The target was a bacterial PilZ domain-containing protein.

Target sequence: MVYLCIDEEKNKIIQGMGRTLNVSEGGILLETHVPIDPRHTLLLTIAMEEDLMHFKGRIAHSREREDGKFESGVEFLEMDKQKRRFLSQYMIIFKGQENTSSDEDLELT

Starting nanobody, numbered sequentially along its chain: QVQLVESGGGLVQAEGSLRLSCLVSGDAGIIIELGWYRQAPGKQREFVARIVFDVFIQYADSVRGRFTISKDNSKKTLYLQMGSLQPEDTAVYYCRLEEDDSYWGQGTQVTVSS

This is the structural model for those sequences.
């Protein structure tokens, strides 16, 4: 997916490509090679084949990993029916690729 | 306010080439997408090619390998280089810009003769 960070005055700060680490109805966990300032607004574009949807988000949390990459939790803003429908399809594809996951009720403490 | 003006359409033989231009004028905010769409007679408008955040380029399957989208920021112009044209490429081609709002040009006719 691709992203663009803008400041409070709508100046372009940084843009790039990122990797989805996790996704939900309310947000996305994004991996990037550079830090994203939590005070900036994040514009996101997600593509599924020829289908493409633009999203707006704010940074809820961010951290640097030991490997020097950055993880940012992004909360989606200004969602509508079309964006939610697209996101639901994206979540199905993403979760199907991620794993069969945890049907074990006693994973851990 | 943003205005889009397409040019470069015309009549061309099958297997021929054509280059479309789209001049972007006015004050655009943060541009999310610049792209080309087309509408053939009796059909719905369809996606052709787009550039997102100046880094992501996408093509419709029907034109991949034959068409190339590009832009020249100094001239504020979006281009579509069309090669290996076929009669089914005949359509009105529209330039689109998306920021907070979507903007469309008036279109340019491309006609490919057999």
């Amino acid at each position: 997916m691709v992203y663009l960070c803008i400041d409070e005055e709508k100046n372009k700060i940084i843009q790039g490509m990122g990797r989805t680490l996790n996704v939900s109805e309310g947000g996305i966990l994004l991996e990037t090679h550079v830090p994203i300032d939590p005070r900036h607004t994040l514009l996101l574009t997600i593509a599924m084949e020829e289908d493409l949807m633009h999203f707006k988000g704010r940074i809820a949390h961010s951290r640097e990993r030991e490997d020097g990459k950055f993880e940012s939790g992004v909360e989606f803003l200004e969602m509508d029916k079309q964006k939610r429908r697209f996101l639901s399809q994206y979540m199905i594809i993403f979760k199907g690729q991620e794993n069969t996951s945890s049907d074990e009720d006693l994973e851990l403490t | 306010q943003v205005q889009l003006v397409e040019s470069g359409g015309g009549l061309v033989q099958a297997e021929g080439s054509l280059r479309l231009s789209c001049l972007v004028s006015g004050d655009a905010g943060i541009i999310i997408e610049l792209g080309w769409y087309r509408q053939a007679p009796g059909k719905q408008r369809e996606f052709v090619a787009r550039i997102v955040f100046d880094v992501f380029i996408q093509y419709a399957d029907s034109v991949r390998g034959r068409f190339t989208i590009s832009k020249d920021n100094s001239k504020k112009t979006l281009y579509l280089q069309m090669g290996s044209l076929q009669p089914e490429d005949t359509a009105v081609y529209y330039c689109r810009l998306e920021e907070d709002d979507s903007y469309w040009g008036q279109g340019t006719q491309v006609t490919v003769s057999s």

All structures and effects on binding described here were computed, not measured.

## Variant 1: V55I

The V55I variant was superior to the starting design by the score. In CDR2, the binder's Val55 had touched only target Gln15, whereas isoleucine also reached target Val2 and Gly16. The extra carbon probably let a similarly branched, nonpolar side chain cover more of these strands. This variant became the template for further changes.

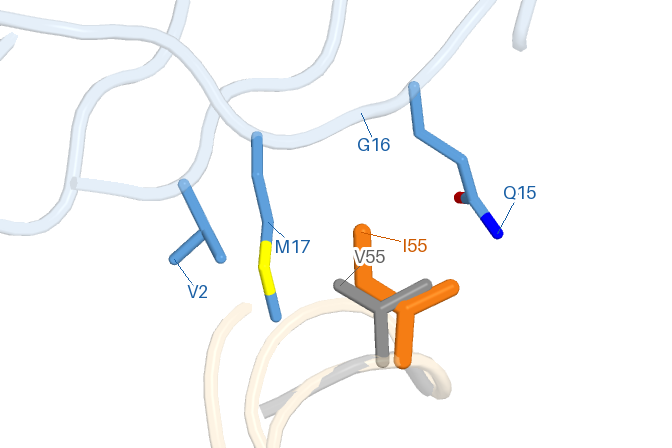
V55I with target Val2, Gln15, Gly16 and Met17, showing the old side chain in gray, the new one in orange and the target's residues in blue. Throughout, dashed lines are the polar contacts of just the one model drawn; the discussion ignores those that don't recur across predictions.

## Variant 2: I30L+I32M+E33D+F53L

Combining I30L+I32M+E33D in CDR1 with F53L in CDR2 gave a design inferior to the template by the score. The binder's Leu30 traded target Lys10 for Leu43 and gained a backbone hydrogen bond to target Lys12. Asp33 preserved a hydrogen bond to target His54, but Met32 lost the contact isoleucine had made there. Leu53 no longer reached target Tyr3 or Leu43, and the salt bridge from binder Asp54 to target Lys12 disappeared. These losses may have outweighed the gains, although no single change could be blamed.

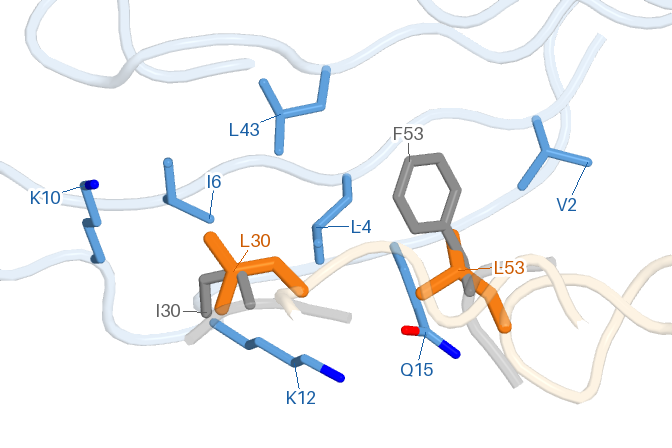
F53L and I30L with target Val2, Leu4, Ile6, Lys10, Lys12, Gln15 and Leu43.

## Variant 3: R50W+V52I+F53L+E98Q

By the score, R50W+V52I+F53L+E98Q was far inferior to the template. In CDR2, Arg50 had hydrogen-bonded to the backbone of target Glu50, while Val52 and Phe53 had lain against the strands around target Val2. Glu98 in CDR3 had touched target His54. The variant could not be placed reliably on the target, so its contacts were unknown. Replacing a flexible hydrogen-bond donor with bulky tryptophan was one plausible cause among the four changes.

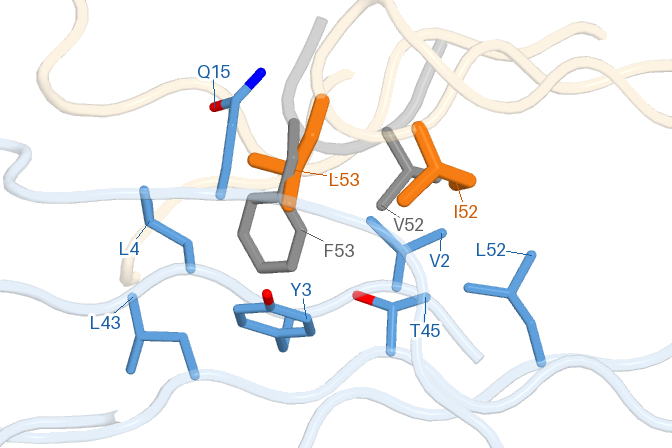
F53L and V52I with target Val2, Tyr3, Leu4, Gln15, Leu43, Thr45 and Leu52.

## Variant 4: F53S

On its own, F53S proved inferior by the score. The ring of the binder's Phe53 had covered a largely hydrophobic patch formed by target Val2, Tyr3, Leu4 and Leu43. Serine retained only the backbone hydrogen bond to target Gln15, which needs no particular side chain. Binder Ile55 gained a contact with target Met17, but in this template that apparently did not make up for the lost ring.

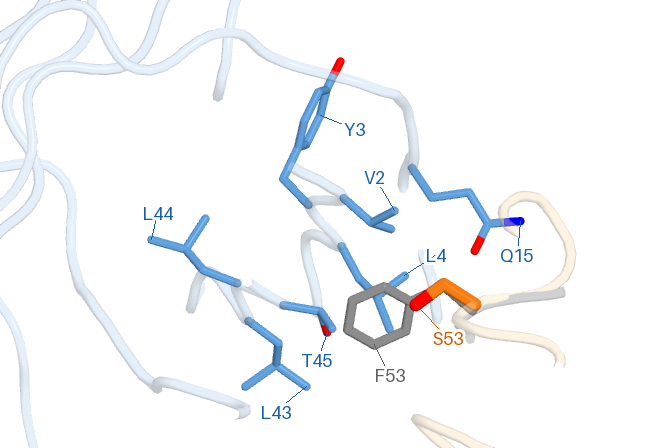
F53S with target Val2, Tyr3, Leu4, Gln15 and Leu43.

## Variant 5: D54Y

The CDR2 change D54Y left the design inferior to the template by the score. The binder's Asp54 had formed a salt bridge with target Lys12, and uncharged tyrosine merely rested against that lysine. The backbone hydrogen bond from binder Phe53 to target Gln15 was also lost, and binder Glu98 replaced Glu33 as the hydrogen-bond partner of target His54. The cost may therefore have reflected a disturbed loop as well as the missing charge.

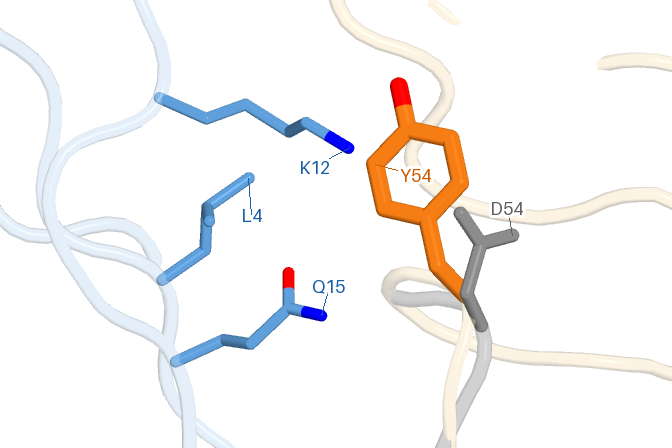
D54Y with target Leu4, Lys12 and Gln15.

## Variant 6: F53W

With F53W, the design was far inferior by the score. No dependable arrangement of the complex emerged, so there were no new contacts to compare with those of the binder's phenylalanine. Its site among target Val2, Tyr3, Leu4 and Leu43 probably had too little room for tryptophan's double ring. Enlarging this side chain cost more than shrinking it to serine had.

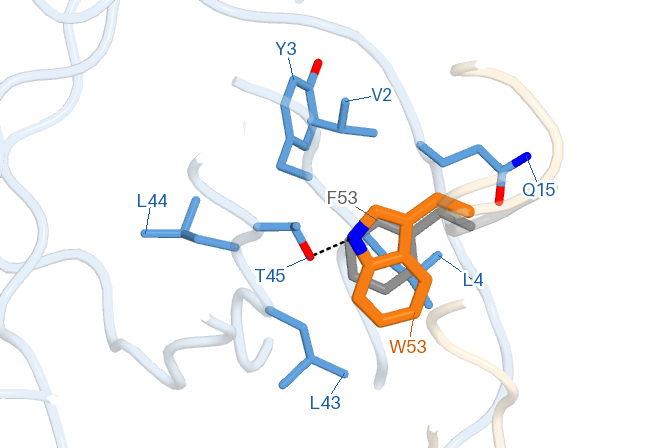
F53W with target Val2, Tyr3, Leu4, Gln15 and Leu43.

## Variant 7: I32L+E33A+F53S+E98D

The combination I32L+E33A+F53S+E98D was superior by the score and became the template. In CDR1, Leu32 kept the contact with target His54 and added the hydrophobic target Leu43. Ala33 gave up glutamate's hydrogen bond to that histidine, while Asp98 in CDR3 made both a backbone and a side-chain hydrogen bond to it, where Glu98 had only touched it. Binder Val52 also reached target Leu52.

Ser53 again kept only its backbone bond to target Gln15, and the salt bridge from binder Asp54 to target Lys12 was lost. Because F53S alone had been unfavorable, the other three changes presumably compensated, perhaps through a better fit around target Leu43 and His54. Their individual contributions were not separated.

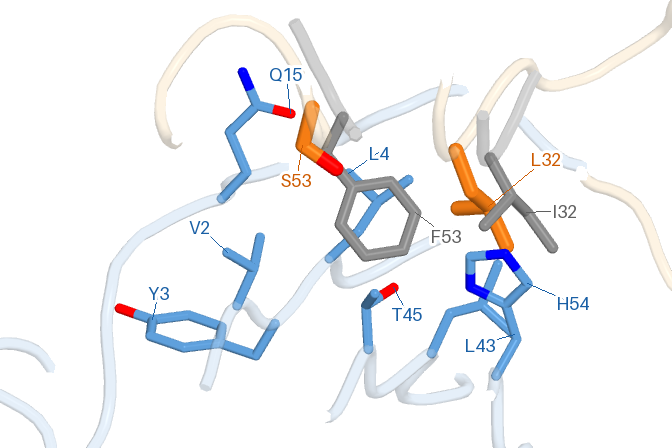
F53S and I32L with target Val2, Tyr3, Leu4, Gln15, Leu43 and His54.

## Variant 8: D100Y

The score did not distinguish D100Y from the template. In CDR3, Asp100 had formed a salt bridge with target Lys83. Tyrosine instead lay against target His54, Phe55, Lys56 and Lys83 and hydrogen-bonded to the backbone of target Lys56. The broader contact brought no net predicted gain, possibly because it only offset the lost charge pair. The change was not retained.

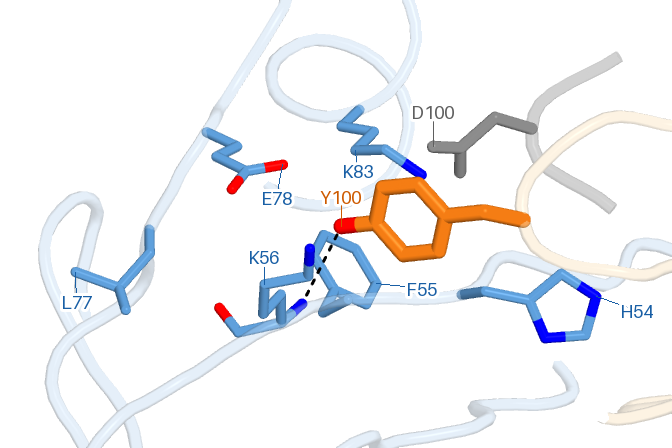
D100Y with target His54, Phe55, Lys56 and Lys83.

## Variant 9: V52I+S102V

Adding V52I+S102V produced a variant superior by the score, and both changes were carried forward. In CDR2, Ile52 touched the same target residues as valine had: Val2, Thr45 and Leu52. Position 102 in CDR3 had no lasting contact with the target as either serine or valine. The contacts thus left the improvement unexplained. Isoleucine may have filled its largely nonpolar site more closely, but an indirect effect of Val102 could not be excluded.

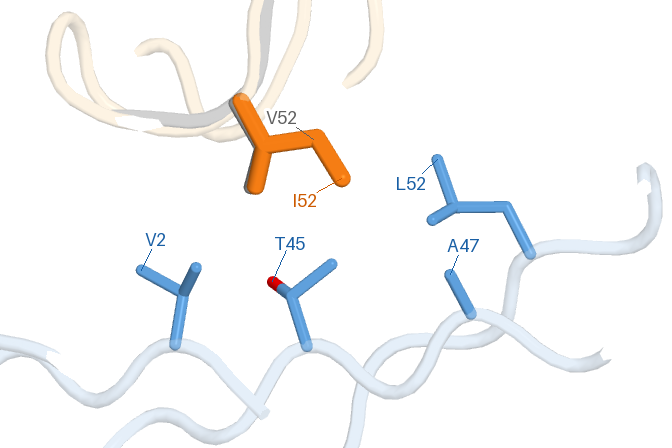
V52I with target Val2, Thr45, Ala47 and Leu52.

## Variant 10: E99S

E99S was level with the template by the score and was not kept. Neither glutamate nor serine at this CDR3 position engaged the target consistently, which probably explained why removing the charge mattered so little.

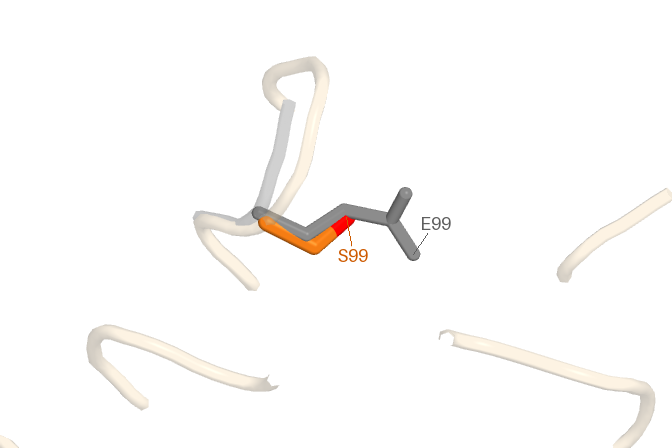
E99S, with no target residue near enough to be drawn.

## Variant 11: R50F+I52L

The CDR2 pair R50F+I52L was far inferior by the score. The binder's Phe50 touched target Ala47 and Leu52, but its ring could not replace arginine's hydrogen bond to the backbone of target Glu50. It also removed a positive charge near the target's acidic Glu49–Glu50 loop. Binder Leu52, branched differently from isoleucine, kept target Val2 and Thr45 but lost target Leu52. Either change, or both, could have caused the large drop.

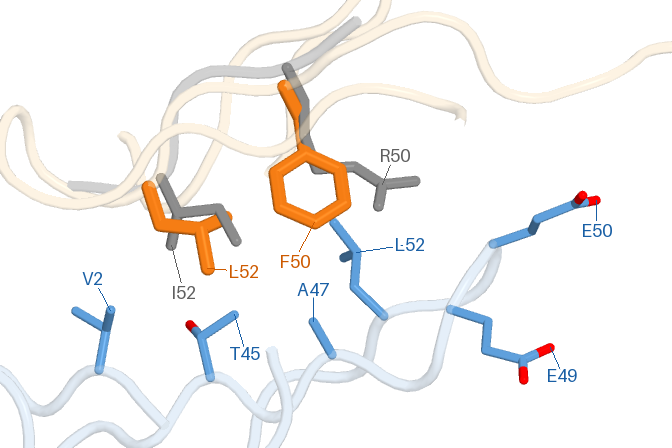
I52L and R50F with target Val2, Thr45, Ala47, Glu49, Glu50 and Leu52.

## Variant 12: L32F+I52Y+F56I+D100E

Four changes spanning all three CDRs, L32F+I52Y+F56I+D100E, made the design far inferior by the score. Its position on the target was too uncertain to assign contacts. In the template, binder Phe56 had touched target Met17, and Asp100 had only grazed target Lys10. Binder Leu32 and Ile52 had sat against the target's strands, around His54 and Thr45 respectively. Aromatic rings may have crowded those two sites, although neither change was tested alone.

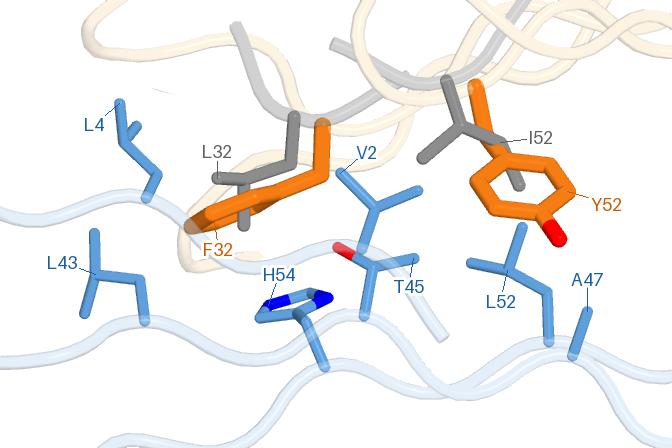
I52Y and L32F with target Val2, Leu43, Thr45, Leu52 and His54.

## Variant 13: L34M+F56L

L34M+F56L made no appreciable difference by the score, and the template stood. Position 34 in CDR1 stayed out of steady contact with the target. In CDR2, Leu56 preserved phenylalanine's contact with target Met17 and added target Val2, suggesting that an aliphatic side chain could serve in place of the ring. Binder Arg50 took over from Gln58 in hydrogen-bonding to the backbone of target Glu49.

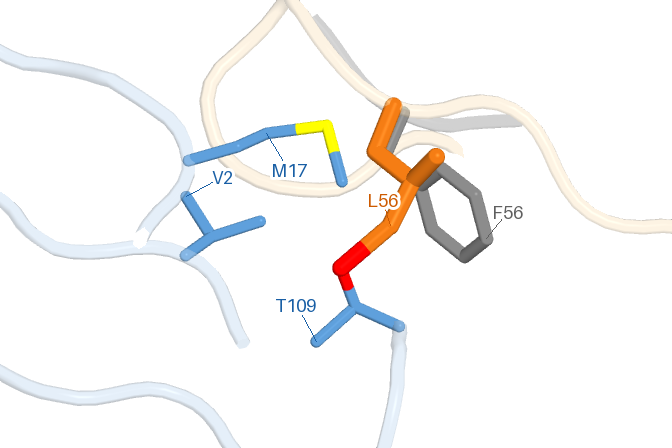
F56L with target Val2 and Met17.

## Variant 14: F56L+D100E

By the score, F56L+D100E was comparable to the template, and neither change was adopted. The binder's Leu56 again touched target Val2 and Met17, and Arg50 again replaced Gln58 at target Glu49. Framework residue Phe47 gained a backbone hydrogen bond to target Glu50, while Glu100 lost aspartate's marginal contact with target Lys10. This second result with Leu56 supported the view that the position did not need an aromatic ring.

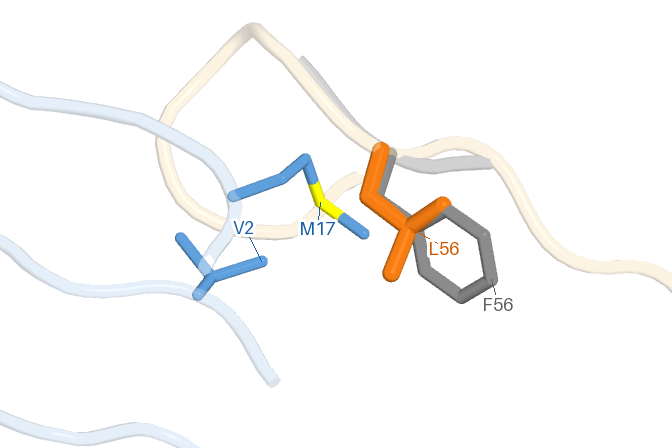
F56L with target Val2 and Met17.

## Variant 15: D100E

Tested alone, D100E was neither superior nor inferior by the score and was not retained. The longer CDR3 side chain formed a salt bridge with target Lys10, which aspartate had scarcely reached, while binder Ile30 lost its contact with that lysine. The exchange may have cancelled out, or a charge pair with a flexible loop lysine may simply have been worth little.

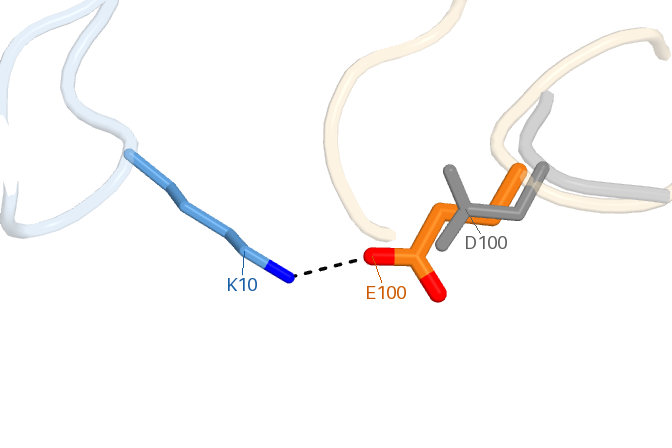
D100E with target Lys10.

## Variant 16: L32Y+D54F

The L32Y+D54F variant was far inferior to the template by the score. The binder's Leu32 had rested against target Leu43 and His54, and Asp54 had only brushed target Gln15. No credible binding arrangement was predicted with rings at both positions. Crowding was a possible cause, consistent with the earlier variants containing L32F or D54Y, but the two effects could not be separated.

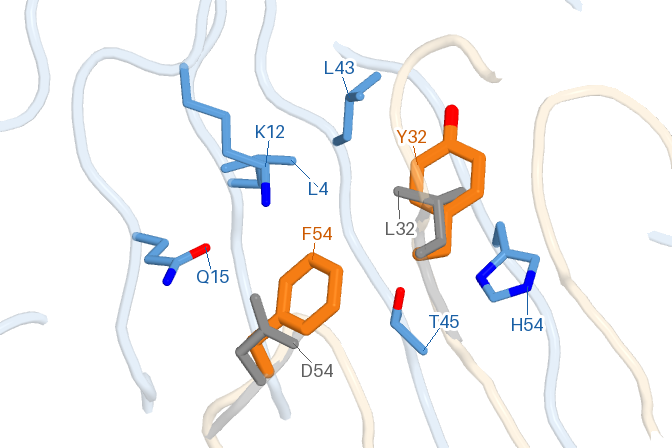
L32Y and D54F with target Leu4, Lys12, Gln15, Leu43 and His54.

## Final design and target preferences

Variant 9 was the best design overall. It carried I32L+E33A+V52I+F53S+V55I+E98D+S102V, was far superior to the starting design by the score, and had a confidently predicted interface.

Final sequence: QVQLVESGGGLVQAEGSLRLSCLVSGDAGIILALGWYRQAPGKQREFVARIISDIFIQYADSVRGRFTISKDNSKKTLYLQMGSLQPEDTAVYYCRLDEDDVYWGQGTQVTVSS

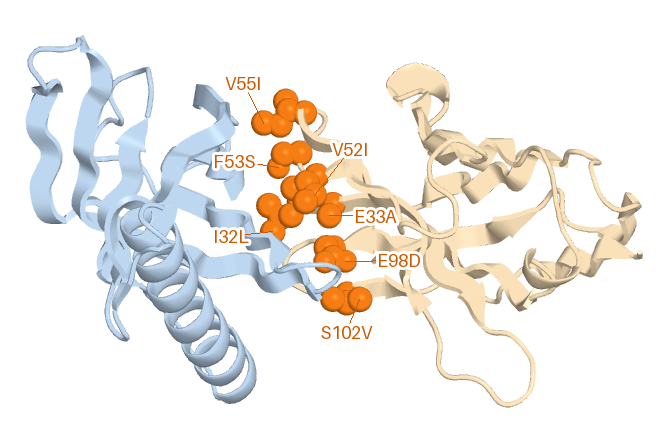
The final complex, with the target in pale blue, the binder in pale orange and the side chains that differ from the start as orange spheres.

The predictions favored medium-sized aliphatic side chains against the target's strands. Binder Ile55 covered target Val2 and Gln15 through Met17, and V55I was the only change shown to help by itself. Binder Ile52 met target Val2, Thr45 and Leu52, binder Leu32 met target Leu43 and His54, and binder Ile30 met target Ile6 and Lys10. At binder position 56, either phenylalanine or leucine suited target Met17.

Hydrogen bonds complemented this packing. Binder Asp98 engaged target His54, while binder Arg50 and Gln58 bonded to the backbone of the target's Glu49–Glu50 loop, beside binder Phe47. Binder position 53 supplied a backbone bond to target Gln15, with serine there succeeding only alongside other changes. The changes tried at binder positions 34, 99 and 100 offered no predicted gain.

The predictions argued against tryptophan at binder position 53 and tyrosine at 54. Every variant with an aromatic residue at binder position 32, 50 or 52 was also far inferior, although each contained other changes. Overall, the predictions favored modest aliphatic adjustments and preserved hydrogen bonds over added aromatic bulk at the center of the interface.